# Mutants of a minibinder against a Cytobacillus praedii 4'-phosphopantetheinyl transferase family protein

Target sequence: MMIERYKRSIISKLFVKIILEKYYKMNTKEINIVRDQYGKPFLTKQNMELNLYFNISHSGEWVVCAFSDCEIGIDIEKIDTYSPKIAKRFFSHNEYNTFLEKSGRERDRCFFDIWTLKESYVKALGKGLSVPFRSFSFSFNDNTITLRSDIEKSHWFFKQYEITSDYCLSLCARANDFPLNLKKIALSE

Starting binder sequence: MPWLQIRLFEDDDGIFLRIKIFNEDDPDDYEEYEIQLTEEEIKELGESAFDDWDNPVMQKILKAIQ

All structures and binding outcomes here were computed rather than measured.

## The N-terminal strands and the helices

The starting design served as the first incumbent, the best design so far. The first mutant combined M1I and I6T. Binder M1 had rested against target Y23 and F67, and I6, in the first strand, against target I11 and L14. Set against the incumbent, the mutant was predicted to be an inferior binder. It could not be placed reliably on the target. A small, polar threonine may have suited the hydrophobic patch poorly, although M1I could also have contributed.

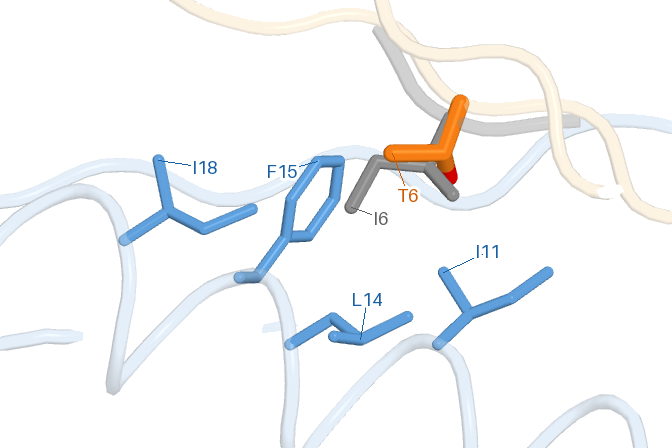
I6T laid onto the earlier design's pose near target I11, L14, F15 and I18, with the old side chain gray, the new one orange and target residues blue. The close-ups each come from a single predicted structure, whose polar contacts are dashed; the discussion ignores those that don't recur across predictions.

L45I and I61P altered both helices. Binder L45 had contacted target I10 and hydrogen-bonded through its backbone to target K13, while I61 had covered target L14. This mutant looked like a much worse binder in the prediction, and its position on the target was uncertain. Proline lacks the amide hydrogen that a helix needs, so it probably disturbed the second helix, and β-branched isoleucine may have strained the first.

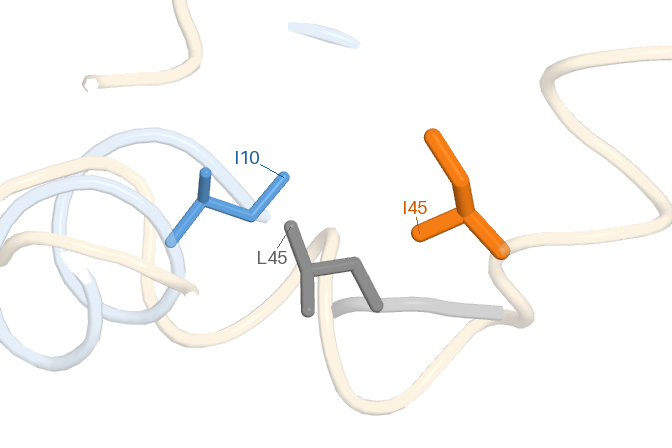
L45I laid onto the earlier design's pose beside target I10.

E10W, G46T and W53F came next. Binder E10 had only grazed target I3, and the backbone of G46 had hydrogen-bonded to target S9 and K13. W53, in the loop between the helices, had lain against target K17, T28 and I33 and hydrogen-bonded to the backbone of target I31. The predicted effect was strongly unfavorable, and no dependable binding arrangement emerged. Phenylalanine cannot donate the indole's hydrogen bond, and threonine may have crowded the close approach that glycine allowed.

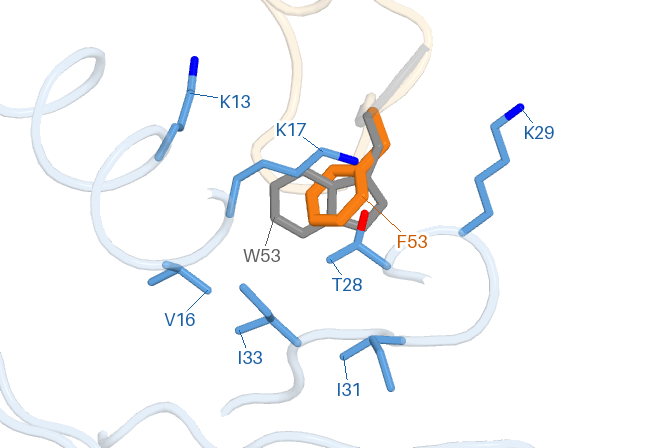
W53F laid onto the earlier design's pose among target K17, T28, I31 and I33.

Another mutant paired P2V with L17F. Binder P2 had touched target Y23, and L17, in the second strand, had touched target L14. The pair produced much looser predicted binding than the incumbent. The model gave no trustworthy placement, so the cause was unclear, though a phenyl ring may have been too bulky beside target L14.

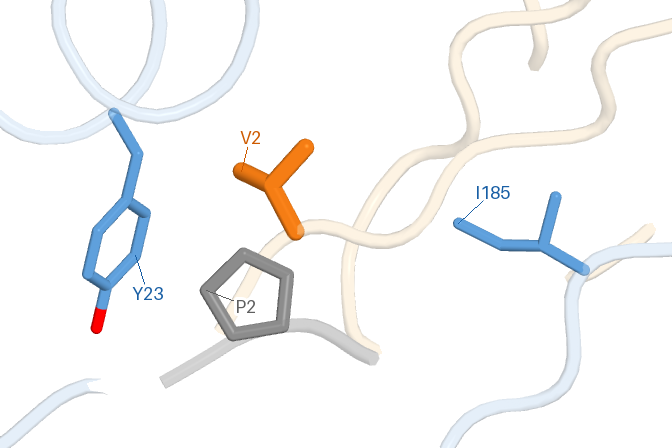
P2V shown with target Y23 and I185.

W3R and I42V were introduced together. Binder W3 had packed against target V64, L169 and L182, and I42, in the first helix, against target Y6 and I10. Predicted binding was superior, and this mutant became the incumbent. R3 merely brushed target K183, while V42 met target I3 and Y6. Elsewhere, binder I6 gained a backbone hydrogen bond to target S188, D25 formed a salt bridge with target K183, and E39 reached target M2. Losing the bulky tryptophan may have let the first strand settle along the target's C-terminal strand, but the contribution of each mutation was not isolated.

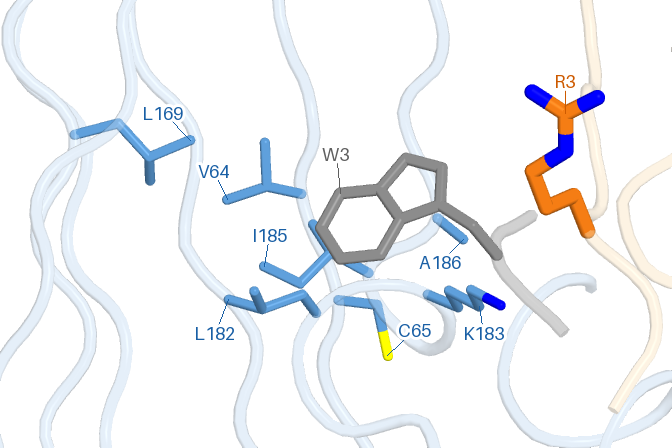
W3R shown with target V64, L169, L182 and K183.

I6E, I21L and L62Y followed. Binder I6 now lay against target I11, L14 and F15, I21 had marginal contact with target I18 and K22, and L62 leaned on target K17. In the model, this looked like a far worse binder than the incumbent, with no well-defined placement. Burying a carboxylate among nonpolar residues is costly, and the result agreed with the earlier threonine mutant in suggesting that position 6 needed a hydrophobic side chain.

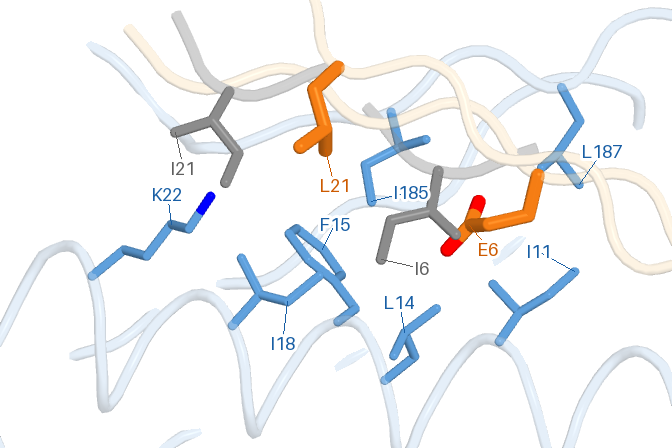
I6E and I21L shown with target I11, L14, F15, I18 and K22.

## The loop between the helices and its neighbors

I15L changed a second-strand residue that contacted target I3, and S48D changed a loop serine that hydrogen-bonded to target K13 through both backbone and side chain. The combination was predicted to be highly unfavorable. L15 still reached target I3, but D48 kept only the backbone bond and formed no salt bridge with the lysine. Binder M1 and I6 gained contacts near the target's C-terminus, while I6 lost target F15 and S188, and L8 lost target K7. A displaced first strand may therefore have mattered as much as the lost serine hydroxyl.

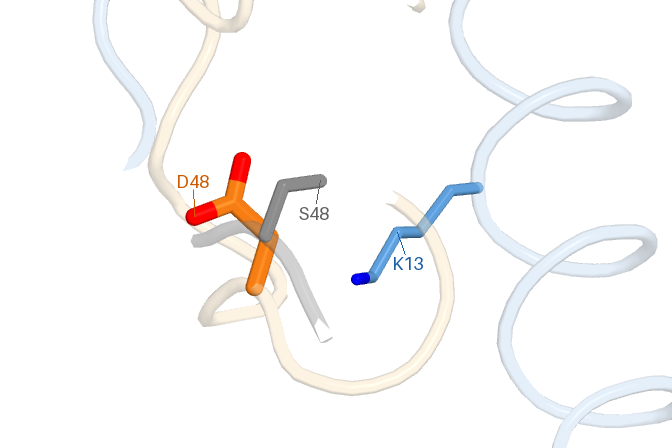
S48D shown beside target K13.

The next mutant carried A49E, F50L and L62M. Binder A49 had skimmed target K13, F50 had packed against target S12, K13, V16 and I33, and L62 against target K17. These mutations produced tighter predicted binding and were carried forward. E49 remained peripheral, L50 retained target K13 and I33, and the flexible M62 spanned target K17 and I18. Binder V42 picked up target I10, and D51 hydrogen-bonded to the backbone of target I33, although the I6–S188, D25–K183 and G46–K13 binder–target bonds disappeared. The smaller leucine may have helped the loop settle, and glutamate may have complemented the lysine-rich surface.

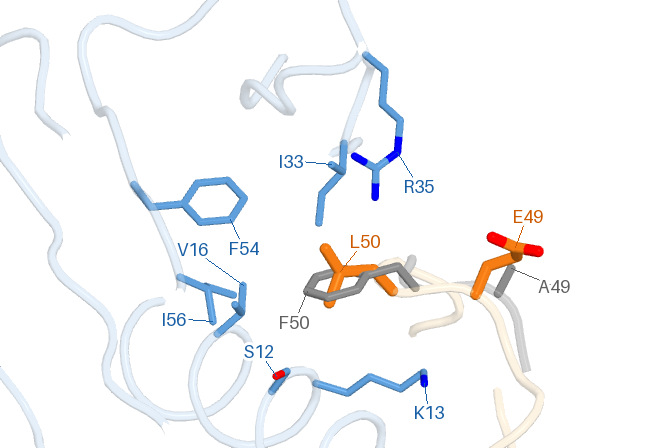
F50L and A49E shown with target S12, K13, V16 and I33.

E49Q and W53D returned to the same loop. Binder E49 had made only slight contact with target K13, whereas W53 had covered target K17, T28 and I33 and hydrogen-bonded to the backbones of target T28 and I31. Against the incumbent, computed binding was markedly inferior. Q49 stayed peripheral, and D53 formed a salt bridge with target K17 and touched target K29. Binder G46 and S48 gained hydrogen bonds to target K13, while V42 lost target I10 and D51 lost its bond. An exposed ion pair was probably a poor substitute for the indole's broad packing and hydrogen bonding.

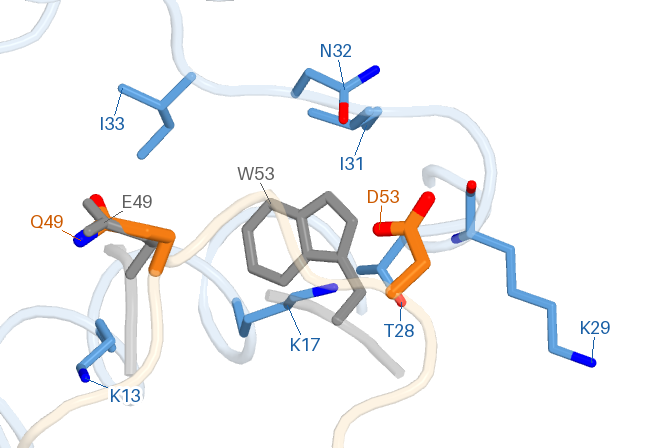
W53D and E49Q shown with target K13, K17, T28, K29, I31 and I33.

L45V and E47D shortened two side chains in the first helix. Binder L45 had engaged target I10 and K13, and E47 had both packed against and hydrogen-bonded to target Y6. The mutant looked like a worse binder in the prediction. V45 kept target I10 but lost the backbone bond to target K13, and D47 scarcely reached the tyrosine. New contacts from binder M1 to target K183 and binder R7 to target S188 did not appear to compensate. Aspartate was probably too short, and valine, like isoleucine earlier, placed a β-branch in the helix.

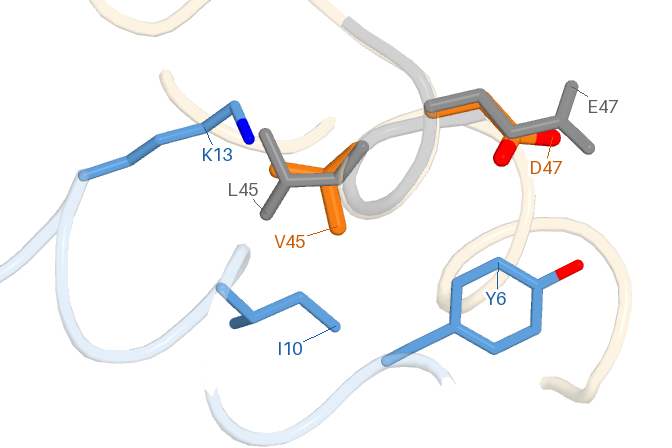
L45V and E47D shown with target Y6, I10 and K13.

## Contacts along the target's N-terminal helix

L4F and L8K both fell in the first strand. Binder L4 had nestled against target F15, I18 and I19, while L8 had contacted target K7 by packing and a backbone hydrogen bond. The computed effect was strongly unfavorable, and the binding position could not be established. Phenylalanine may have overfilled the leucine's site, and the new lysine may have been repelled by target K7.

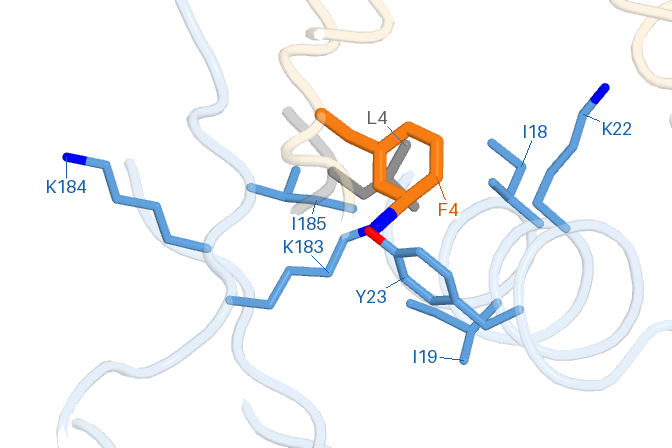
L4F shown with target I18, I19, K22 and Y23.

R7P was combined with L50I. Binder R7 had no persistent target contact, and L50 had lain against target K13 and I33. The pair produced looser predicted binding than the incumbent. P7 made no lasting contact either, and I50 retained only target K13. Binder D51 lost its bond to target I33 and W53 lost target T28, although G46 and S48 gained bonds to target K13. The altered branching at position 50 may have shifted the loop, and proline could separately have distorted the strand.

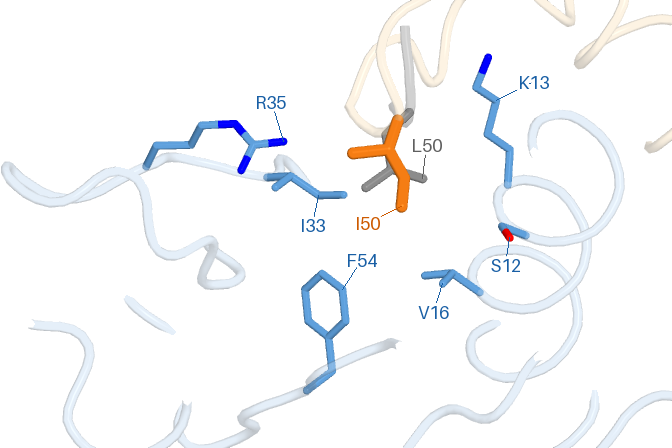
L50I shown with target K13, V16, I33 and F54.

V42I, E49A and M62L restored three starting residues. Binder V42 had contacted target I3, Y6 and I10, E49 had grazed target K13, and M62 had spanned target K17 and I18. Set against the incumbent, the mutant was predicted to be greatly inferior. I42 and A49 had the same partners as their predecessors, but L62 no longer reached target I18. Binder L4 lost target I19 and D51 lost its bond, while R3 gained a backbone bond to target Y23, and G46 and S48 bonded to target K13. These modest changes did not readily explain so large a drop, though methionine's reach and glutamate's charge may have mattered.

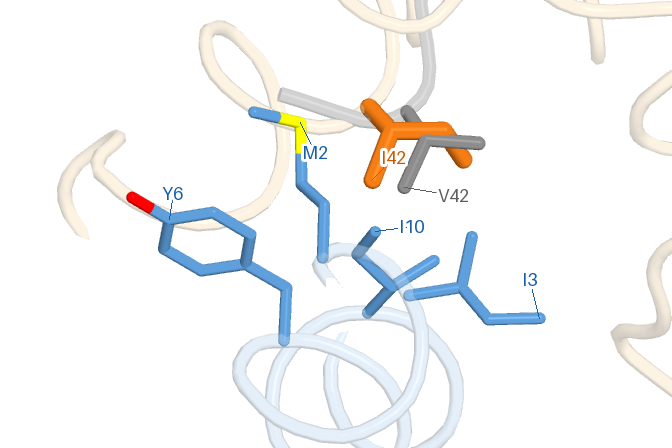
V42I shown with target M2, I3, Y6 and I10.

R3D and L8V altered the N-terminal segment. Binder R3 had lightly touched target K183, and L8 had packed against and backbone-bonded to target K7. The model suggested a worse binder than the incumbent. D3 only skirted target Y23, L182 and K184, and V8 contacted target I3 in place of K7. Binder W53 gained target L20 and M62 gained target E21, but V42 lost target I10 and D51 lost its bond. Valine may have been too short to hold this end of the strand in place.

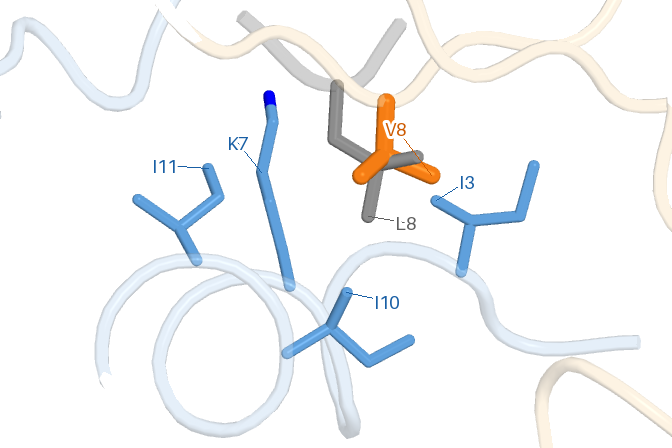
L8V shown with target I3, K7, I10 and I11.

D51G was paired with M58L. Binder D51 had touched target I33 and hydrogen-bonded to its backbone, and M58, in the second helix, had packed against target K13, L14 and K17. The predicted effect was favorable, and the mutant became the incumbent. G51 made little contact with target I33, and L58 kept only target K17. However, binder R3 settled against target K183, and G46 and S48 hydrogen-bonded to target K13. Glycine may have relaxed the loop, but the same K13 bonds had appeared in poorer mutants, so the contacts did not fully explain the gain.

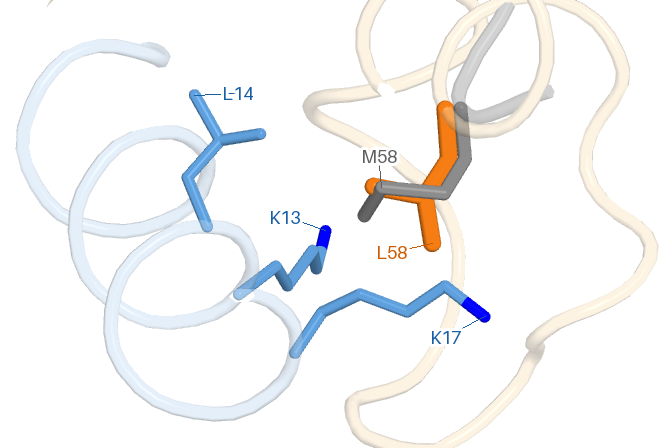
M58L shown with target K13, L14 and K17.

## The complex and the target's preferences

The best design carried W3R, I42V, A49E, F50L, D51G, M58L and L62M. It was predicted to bind far better than the starting design, with a confidently modelled interface.

Final binder sequence: MPRLQIRLFEDDDGIFLRIKIFNEDDPDDYEEYEIQLTEEEVKELGESELGDWDNPVLQKIMKAIQ

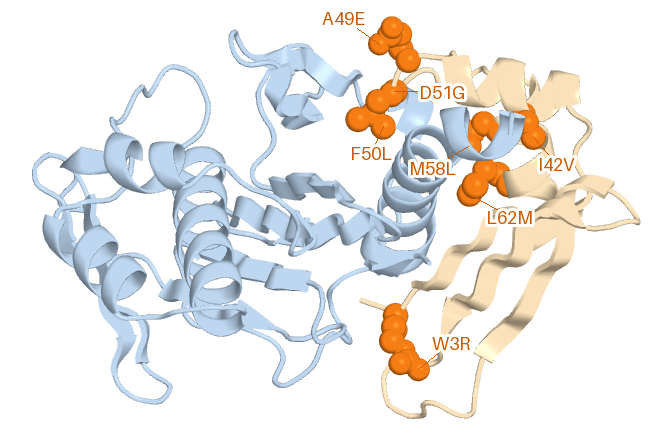
The whole final complex, with the target pale blue, the binder pale orange and side chains that differ from the start as orange spheres.

Because every mutant combined mutations, preferences at single positions remained inferences. The predictions favored aliphatic side chains along the hydrophobic face of the target's N-terminal helix. Binder L4, I6 and L8 covered the stretch from target I3 to I19, with L4 and I6 also backbone-bonded to target L187 and S188. Binder L17 and I61 lay against target L14, V42 and L45 against target I10, and M62 and I65 against target I18.

The favored polar contacts were those of binder E47, long enough to reach target Y6, and the backbones of L45, G46 and S48, which met target K13 together with the serine hydroxyl. The loop did best with glutamate at 49, leucine at 50 against target V16, I33, P41 and F54, and glycine at 51. Tryptophan at 53 supplied both broad packing and hydrogen bonding to the backbones of target T28 and I31.

The predictions disfavored mutants with polar residues at binder position 6, aromatic residues at 4, 17 or 62, lysine or valine at 8, β-branched residues at 45, 46 or 50, or proline within the first strand or second helix. They also argued against replacing W53, or placing aspartate at 3, 48 or 53 simply because a target lysine lay nearby.